# A nanobody against a GNAT-family acetyltransferase, one substitution at a time

The target is a GNAT family N-acetyltransferase from Alteromonadales, and the sequence shown may be one domain of it. Enzymes of this family transfer an acetyl group from acetyl-CoA to another molecule. The binder is a nanobody. The structures and the outcomes given here are all computed; nothing has been measured at the bench.

Target sequence: MPSNFIDEAFVVPTSLDTEHFHFRMLEESIAALDFEAVMSSQKRLQGVFGLGSKWPKVDMTLAENVESLKIHQQEFRSRKAFAYSVFNNSKTKCLGSVYIDPSQSHDYDCDVYLWIRDDSLALDNALYGAVLSWLSSDWPFSNIVFPGRSISWLAWNAALKAG

Starting nanobody sequence: QVQLVESGGGLVQAGGSLRLSCAASRSISDSKDLGWYRQAPGKQRELVADIDDDGKIIYADSVKGRFTIARDNAKNTAYLQMNSLKPEDTAVYYCNAQNEFRPYKFLWGQGTQVTVSS

In silico complex, binder last:
């Protein structure tokens, strides 16, 4: 019964085109492009999701990445969480991913996580802005948090411990 | 949801031993990594030891040869055996579990105090 995260009447977008980015469902079919984006940026992405995160491992395999994408795809289909792959506008290069999850905090409707590959770092702030604008205008969320961006990881972890 | 609860901390003299346990309220078999971190007064939280689901272990240099990490998936528990304790090991020790499919989400324990007197 997936009634708590997103209104049943809301039609979840499967794609979106913006000035700099094409967003699409994160799914198995783009695993090779996603893997290349991740591993091209492996060292810098270490810790991108906070202190202690080991993703992405130096020896992460394509098969492990495929399994991760299958889980995200199933969550999307069941409306439990919504992960998107971020592509350039020509749809030829994976630039990153966006993850829209039910919030771990009572204060927010969703937690949003995102990353961008090393050779596209100049677009990182544009990605954050595009996602914030999209979710604020087109999704049924009132309170959106971006751990590591709108709140520091330290403050986020402290807030979660408080309850 | 899943909670991690640390136990086994306390006061011990330098050279002594303690064994920390981290019990999960539900299965941790889906967690790729189980780890111990510590935070000393005035310092940032740091990795102490980590064990993945294949049994690959990483230790901080400061504890190599003195600390041993283990996991028991059947009991949903991680252990940290701490031998030859030094005053510089004094800290709050935190258990951590990471889900390989949600790298942006961590399960953190509440912490257990370890105090090593000289």
């Amino acid at each position: 019964m997936p009634s708590n995260f997103i209104d049943e009447a809301f039609v979840v977008p499967t794609s979106l085109d913006t000035e700099h980015f094409h967003f699409r469902m994160l799914e198995e079919s783009i695993a090779a492009l996603d893997f290349e984006a991740v591993m091209s940026s492996q060292k810098r992405l270490q810790g991108v999701f906070g202190l202690g995160s080991k993703w992405p491992k130096v020896d992460m395999t394509l098969a492990e990445n495929v399994e991760s994408l299958k889980i995200h795809q199933q969550e999307f289909r069941s409306r439990k969480a919504f992960a998107y792959s971020v592509f350039n506008n020509s749809k030829t290069k994976c630039l990153g991913s966006v993850y829209i999850d039910p919030s771990q905090s009572h204060d927010y409707d969703c937690d949003v996580y995102l990353w961008i590959r090393d050779d596209s770092l100049a677009l990182d702030n544009a990605l954050y802005g595009a996602v914030l604008s999209w979710l604020s205008s087109d999704w049924p969320f009132s309170n959106i948090v971006f751990p590591g961006r709108s709140i520091s990881w330290l403050a986020w972890n402290a807030a979660l411990k408080a309850g | 949801q899943v909670q991690l609860v640390e136990s086994g901390g306390g006061l011990v003299q330098a050279g002594g031993s303690l064994r920390l346990s981290c019990a999960a309220s539900r299965s941790i078999s889906d967690s790729k990594d189980l780890g111990w971190y510590r935070q000393a007064p005035g310092k940032q939280r740091e990795l102490v030891a980590d064990i993945d689901d294949d049994g690959k272990i990483i230790y901080a240099d400061s504890v190599k040869g003195r600390f041993t990490i283990a996991r028991d998936n059947a009991k949903n528990t991680a252990y940290l055996q701490m031998n030859s304790l030094k005053p510089e090991d004094t800290a709050v020790y935190y258990c951590n579990a990471q889900n390989e499919f949600r790298p942006y989400k961590f399960l953190w324990g509440q912490g257990t105090q370890v105090t090593v007197s000289s």

Residues are numbered sequentially along each chain, not by an antibody scheme. In the starting model, the nanobody's CDR3 does most of the work. Its Phe101 lies against the target's Glu67, Ser68 and Ile71, its Pro103 against Phe49 and Trp55, and its Tyr104 in a group formed by Phe49, Tyr99, Asp101 and Tyr113. Charge pairs surround these contacts: binder Asp33 and Asp50 with target Lys54, binder Arg102 with target Glu75, and binder Lys105 with target Asp101. Each mutant below is compared with the best design so far, which at first is this starting design.

1. The first mutant is F101N, in CDR3. Its predicted interface is likely worse than that of the best design so far, which stays unchanged. Phe101 rests on Glu67, Ser68 and Ile71 of the target, and its backbone hydrogen-bonds to His72. The model does not place Asn101 with confidence, so its contacts cannot be read. A likely reason for the loss is that asparagine is smaller and polar, and gives up the aromatic surface.

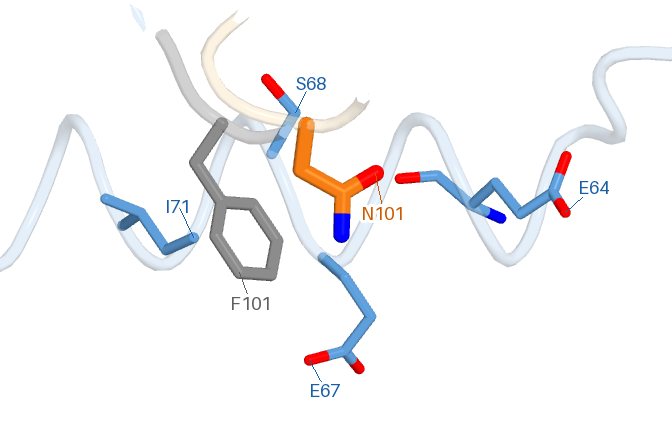
Close-up of F101N, with the old side chain in gray, the new one in orange and the target's Glu64, Glu67, Ser68 and Ile71 in blue. Throughout, dashed lines are the polar contacts of just the one model drawn; a bond that most other predictions lack is treated as absent in the text.

2. The next mutant is D50G, in CDR2. For engagement of the target, the predicted outcome is a loss, and the substitution is not kept. Asp50 lies along the target's Lys54 and forms a salt bridge with it. The mutant's own pose is uncertain, but glycine has no side chain and cannot supply that negative charge, which probably accounts for the result.

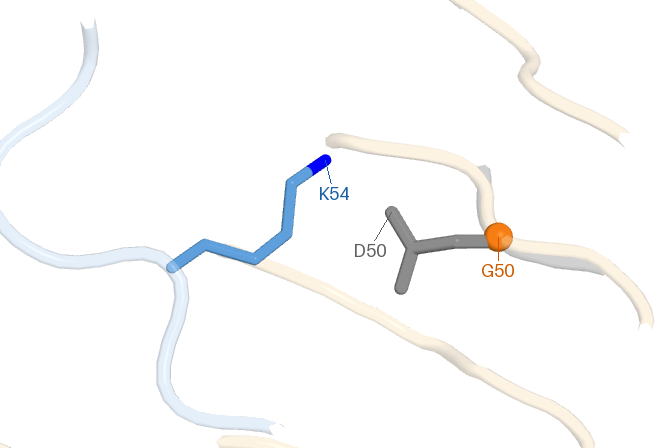
Close-up of D50G, laid onto the earlier design's pose, with the target's Lys54.

3. Mutant K105L changes a CDR3 residue. Relative to the best design so far, it is predicted to bind better, and it becomes the new best. Lys105 touches the target's Asp101 and Gln104 and forms a salt bridge with Asp101. Leu105 keeps only the contact with Gln104. Elsewhere, binder Tyr37 gains contact with Leu51, while Gln98 loses a hydrogen bond to the backbone of Gly52. The contacts alone do not explain a gain; perhaps the salt bridge did not repay the cost of drawing water away from the charges.

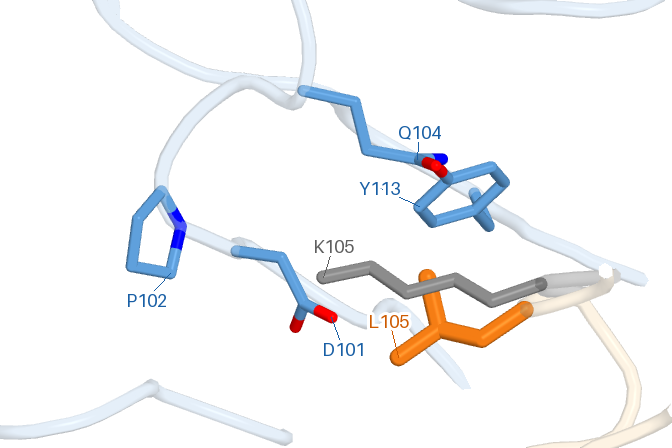
Close-up of K105L, with the target's Asp101, Pro102, Gln104 and Tyr113.

4. Mutant F106R works near the end of CDR3. Its predicted interface is likely worse than that of the best design so far, so Phe106 stays. In the current model, Phe106 lies against the target's Trp153. Arg106 has no reliably modelled position, so no replacement contacts can be named. The probable problem is a positive charge put where a nonpolar side chain had been.

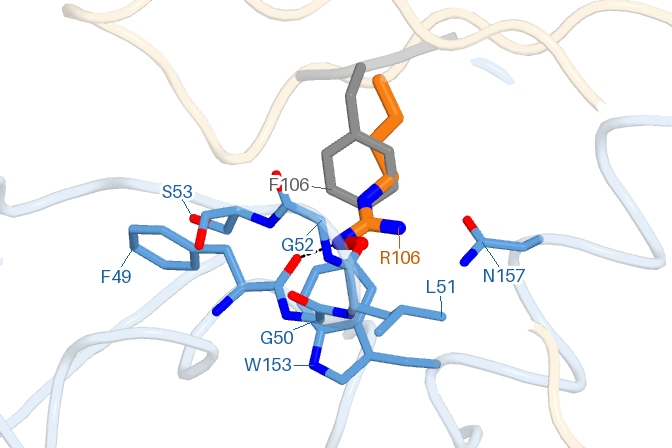
Close-up of F106R, with the target's Phe49, Gly50, Leu51, Gly52, Ser53, Trp153 and Asn157.

5. Mutant Q98E swaps a neutral amide in CDR3 for an acid of similar size. For engagement of the target, the predicted outcome is a large loss, and Gln98 is retained. Gln98 sits against the target's Ser53, and its side chain hydrogen-bonds to the backbone of Lys54. The pose of Glu98 is not dependable. Since size hardly changes, the added charge is the likely culprit.

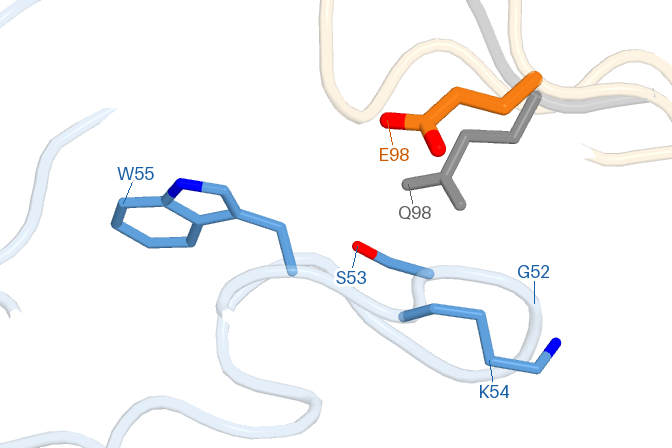
Close-up of Q98E, laid onto the earlier design's pose, with the target's Gly52, Ser53, Lys54 and Trp55.

6. Mutant Y104L removes an aromatic ring from CDR3. Relative to the best design so far, it is predicted to bind worse, and it is set aside. Tyr104 contacts Phe49, Tyr99, Asp101 and Tyr113 of the target and hydrogen-bonds to Asp101. The model gives no trustworthy placement for Leu104. Leucine has neither the ring nor the hydroxyl, so it likely cannot replace both kinds of contact.

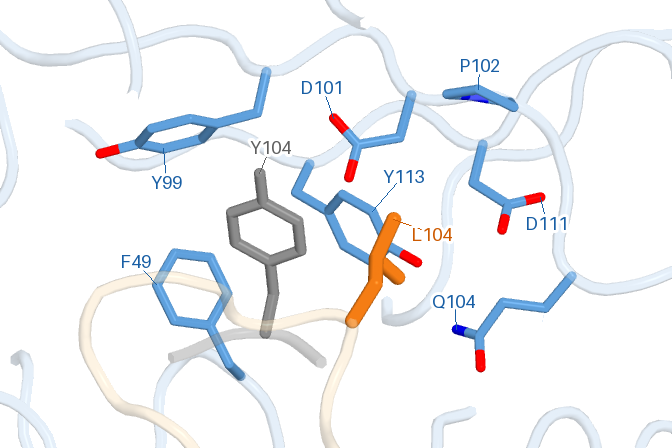
Close-up of Y104L, laid onto the earlier design's pose, with the target's Phe49, Tyr99, Asp101, Pro102, Gln104, Asp111 and Tyr113.

7. Mutant N96Y places a large aromatic residue at the start of CDR3. Its predicted interface is likely about equal to that of the best design so far, which remains in place. Asn96 only grazes the target's Gly52, and Tyr96 only grazes Gly52 and Lys54. Elsewhere, binder Arg102 gains a salt bridge with Asp101, while the Pro103 backbone loses its hydrogen bond to Ser53 and Phe106 loses Trp153. This position probably carries little of the interface.

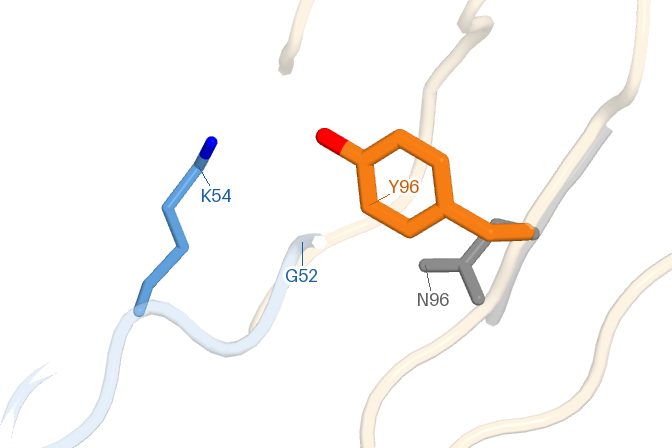
Close-up of N96Y, with the target's Gly52 and Lys54.

8. Mutant Q98K returns to Gln98, this time with a positive charge. For engagement of the target, the predicted outcome is again a large loss, and glutamine stays. The contacts at stake are the same: Ser53, and the side chain's hydrogen bond to the Lys54 backbone. Lys98 is not confidently positioned. Taken with Q98E, this suggests that a charge of either sign is unwelcome here.

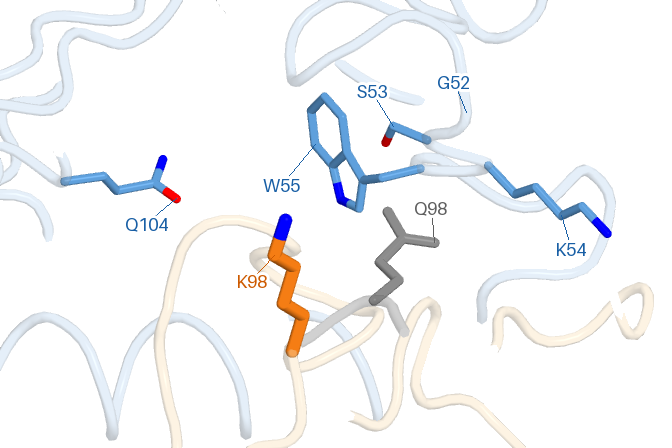
Close-up of Q98K, with the target's Gly52, Ser53, Lys54, Trp55 and Gln104.

9. Mutant R102K exchanges one positively charged CDR3 residue for another. Relative to the best design so far, it is expected to bind better, and it is carried forward. Arg102 forms a salt bridge with the target's Glu75. Lys102 keeps that bridge, adds one with Asp101 and rests against His72. Binder Phe106 also gains contact with Phe49 and Asn157. The second acidic partner is a plausible source of the gain.

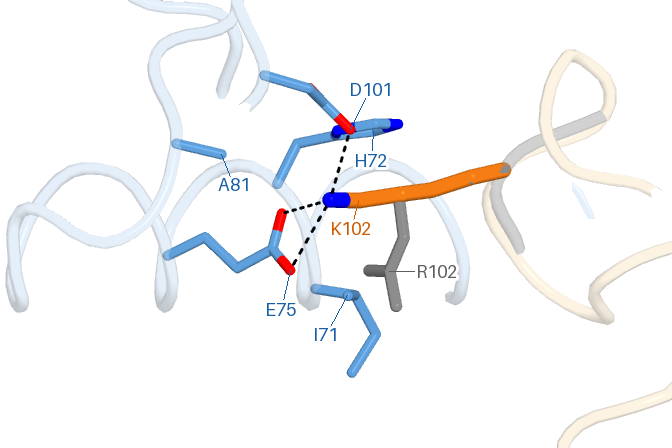
Close-up of R102K, with the target's Ile71, His72, Glu75, Ala81 and Asp101.

10. Mutant L105Y revisits the leucine introduced earlier. Its predicted interface is likely worse than that of the best design so far, so Leu105 stays. Both side chains touch the target's Gln104, so the local contact does not separate them. The Phe101 backbone gains a hydrogen bond to His72, but three contacts vanish elsewhere: Lys32 with Glu64, Tyr37 with Lys54, and Asp50 with Lys57. The bulkier tyrosine may disturb how the nanobody sits.

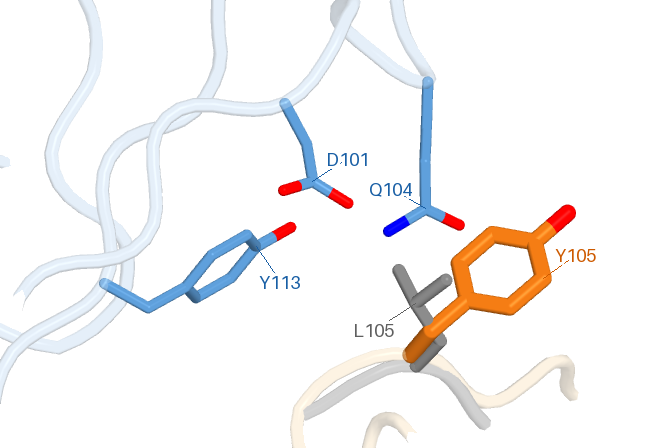
Close-up of L105Y, with the target's Asp101, Gln104 and Tyr113.

11. Mutant F101L tests a nonpolar residue without a ring at position 101. For engagement of the target, the predicted outcome is a loss, and phenylalanine is kept. Leu101 still meets Glu67, Ser68 and Ile71, and its backbone still hydrogen-bonds to Ser68. Lys102 gains contact with Glu75, but Phe106 loses Gly52, Ser53 and Asn157. With F101N also worse, the aromatic ring itself seems to matter.

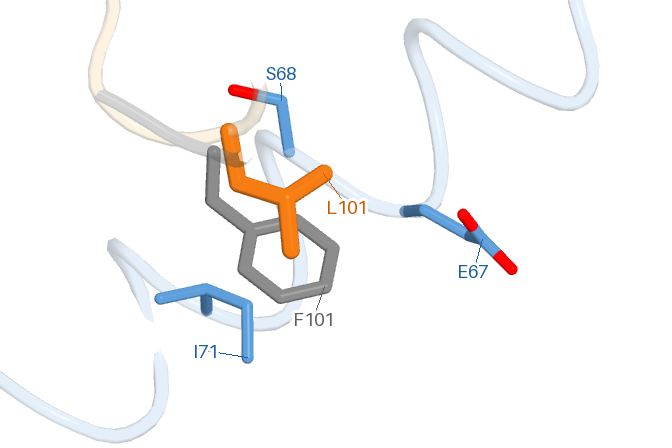
Close-up of F101L, with the target's Glu67, Ser68 and Ile71.

12. Mutant F106L trims the phenylalanine at position 106 to leucine. Relative to the best design so far, it is predicted to bind better, and it becomes the new best. Phe106 touches Phe49, Gly52, Ser53, Trp153 and Asn157 of the target; Leu106 keeps only Gly52 and Ser53. Elsewhere, Gln98 gains a hydrogen bond to Ser53, Lys32 reaches Lys57 and Tyr37 reaches Gly52. Tyr37 loses Leu51, Asp50 its salt bridge with Lys57, and the Pro103 backbone its hydrogen bond to Ser53. This mixed tally does not explain the gain, though a smaller nonpolar side chain may fit more easily.

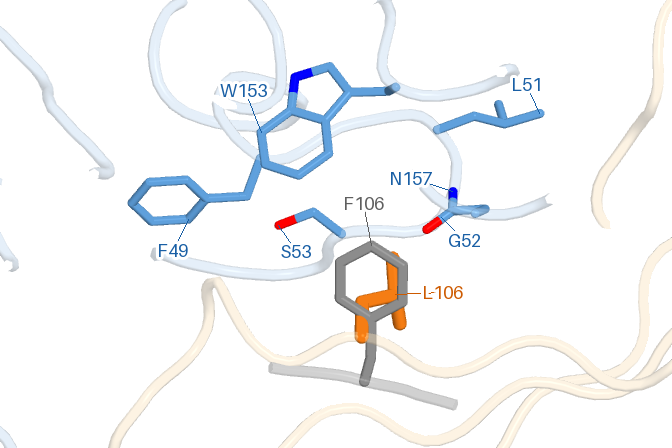
Close-up of F106L, with the target's Phe49, Leu51, Gly52, Ser53, Trp153 and Asn157.

13. Mutant D53Y alters a CDR2 residue. Its predicted interface is likely worse than that of the best design so far, and Asp53 remains. Neither Asp53 nor Tyr53 makes a steady contact with the target. The visible change is at binder Lys32, which loses its contact with Lys57 and its salt bridge with Glu64. The effect therefore looks indirect, and its route is unclear.

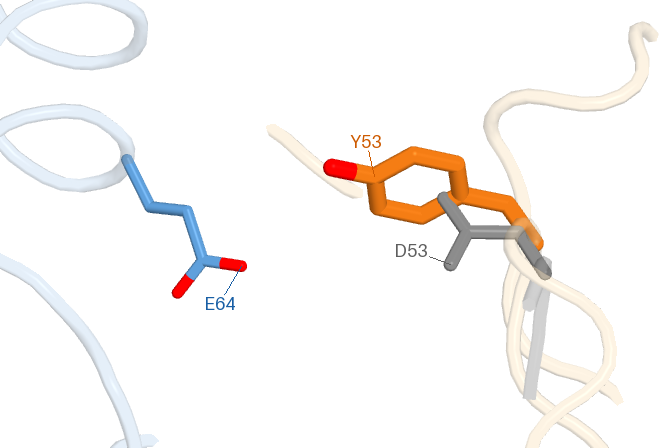
Close-up of D53Y, with the target's Glu64.

14. Mutant L106M replaces the new leucine with a longer, more flexible nonpolar residue. For engagement of the target, the predicted outcome is a loss, and Leu106 stays. Met106 touches the same Gly52 and Ser53. Binder Asp54 even moves away from the like charge of Glu64, which should help if anything. The contacts do not explain the result; methionine's flexibility is one possible cost.

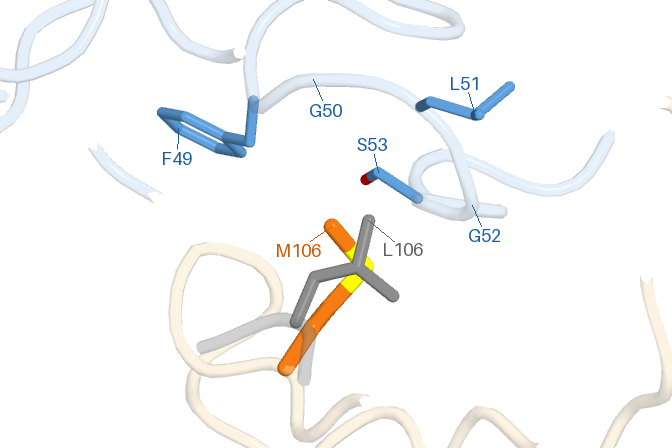
Close-up of L106M, with the target's Phe49, Gly50, Leu51, Gly52 and Ser53.

15. Mutant L106A shortens the same side chain. Relative to the best design so far, it is expected to bind worse, and it is not adopted. Ala106 leaves Gly52 and Ser53 and makes only a marginal contact with Asn157. Tyr37 regains Leu51 and the Pro103 backbone regains Ser53, but Lys32 loses Lys57, Gln98 its hydrogen bond to Ser53, and the Phe101 backbone its hydrogen bond to His72. Alanine is probably too small to fill the space.

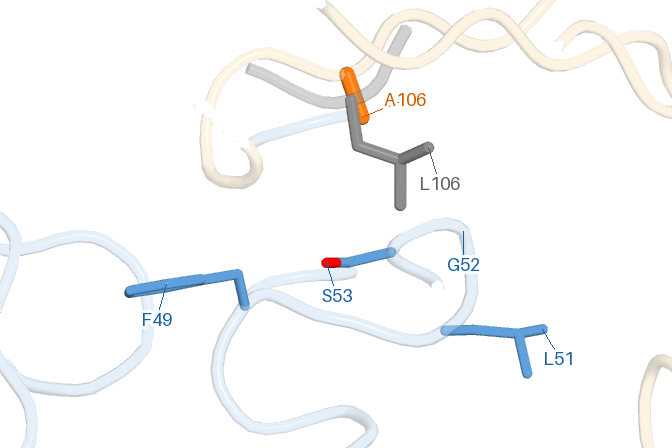
Close-up of L106A, with the target's Phe49, Leu51, Gly52 and Ser53.

16. Mutant P103M replaces a rigid CDR3 residue with a flexible one. Its predicted interface is likely about equal to that of the best design so far, so Pro103 is kept. Pro103 rests on Phe49 and Trp55; Met103 keeps both and adds Tyr99, while Lys102 gains contact with Glu75. The extra contacts bring no predicted benefit, perhaps because methionine gives up proline's rigidity.

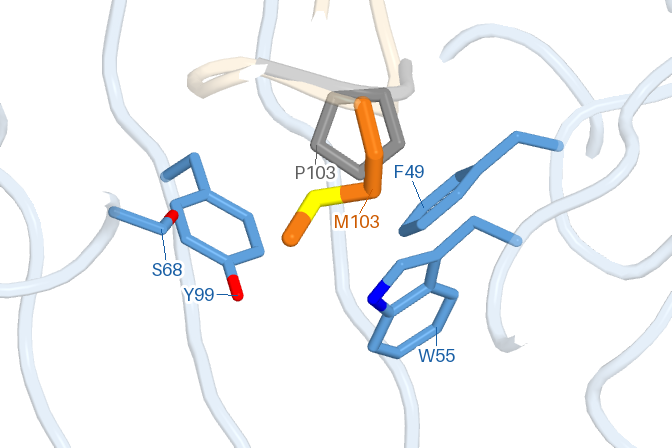
Close-up of P103M, with the target's Phe49, Trp55, Ser68 and Tyr99.

The overall best is the F106L mutant, which carries K105L + R102K + F106L relative to the start. It is predicted to be far better than the starting design, and its interface is modelled with moderate confidence.

Final nanobody sequence: QVQLVESGGGLVQAGGSLRLSCAASRSISDSKDLGWYRQAPGKQRELVADIDDDGKIIYADSVKGRFTIARDNAKNTAYLQMNSLKPEDTAVYYCNAQNEFKPYLLLWGQGTQVTVSS

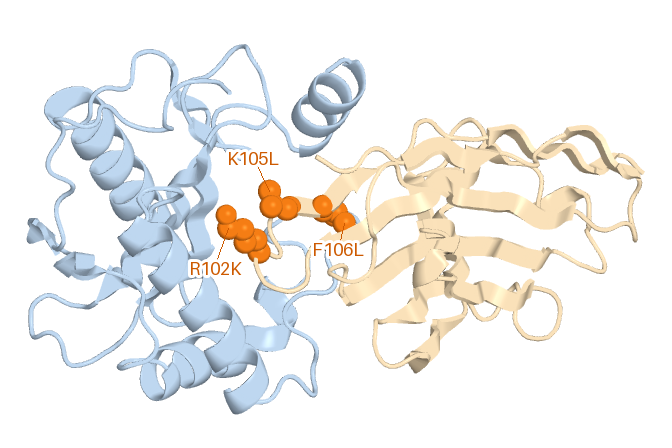
The whole final complex, with the target in pale blue, the binder in pale orange and the side chains that differ from the start as orange spheres.

What does this target want from a binder? The predictions favor a CDR3 with aromatic residues at two positions: Phe101 against Glu67, Ser68 and Ile71, where both asparagine and leucine look worse, and Tyr104 among Phe49, Tyr99, Asp101 and Tyr113, where leucine looks worse. Position 98 favors a neutral, polar glutamine beside Ser53 and Lys54, and charge of either sign should be avoided there. Position 102 favors lysine, which can pair with both Glu75 and Asp101.

Position 106 favors a mid-sized nonpolar side chain: leucine is predicted to beat phenylalanine, methionine, alanine and, by way of phenylalanine, arginine. Position 105 favors leucine over lysine and tyrosine, though the contacts do not show why. In CDR2, an acid at position 50 suits Lys54, and Asp53 is best left alone even though it does not touch the target. Positions 96 and 103 tolerate the one change tried at each. The broader lesson is that a longer list of contacts does not guarantee a better prediction: K105L and F106L both shorten the local list, yet both are predicted to improve the design.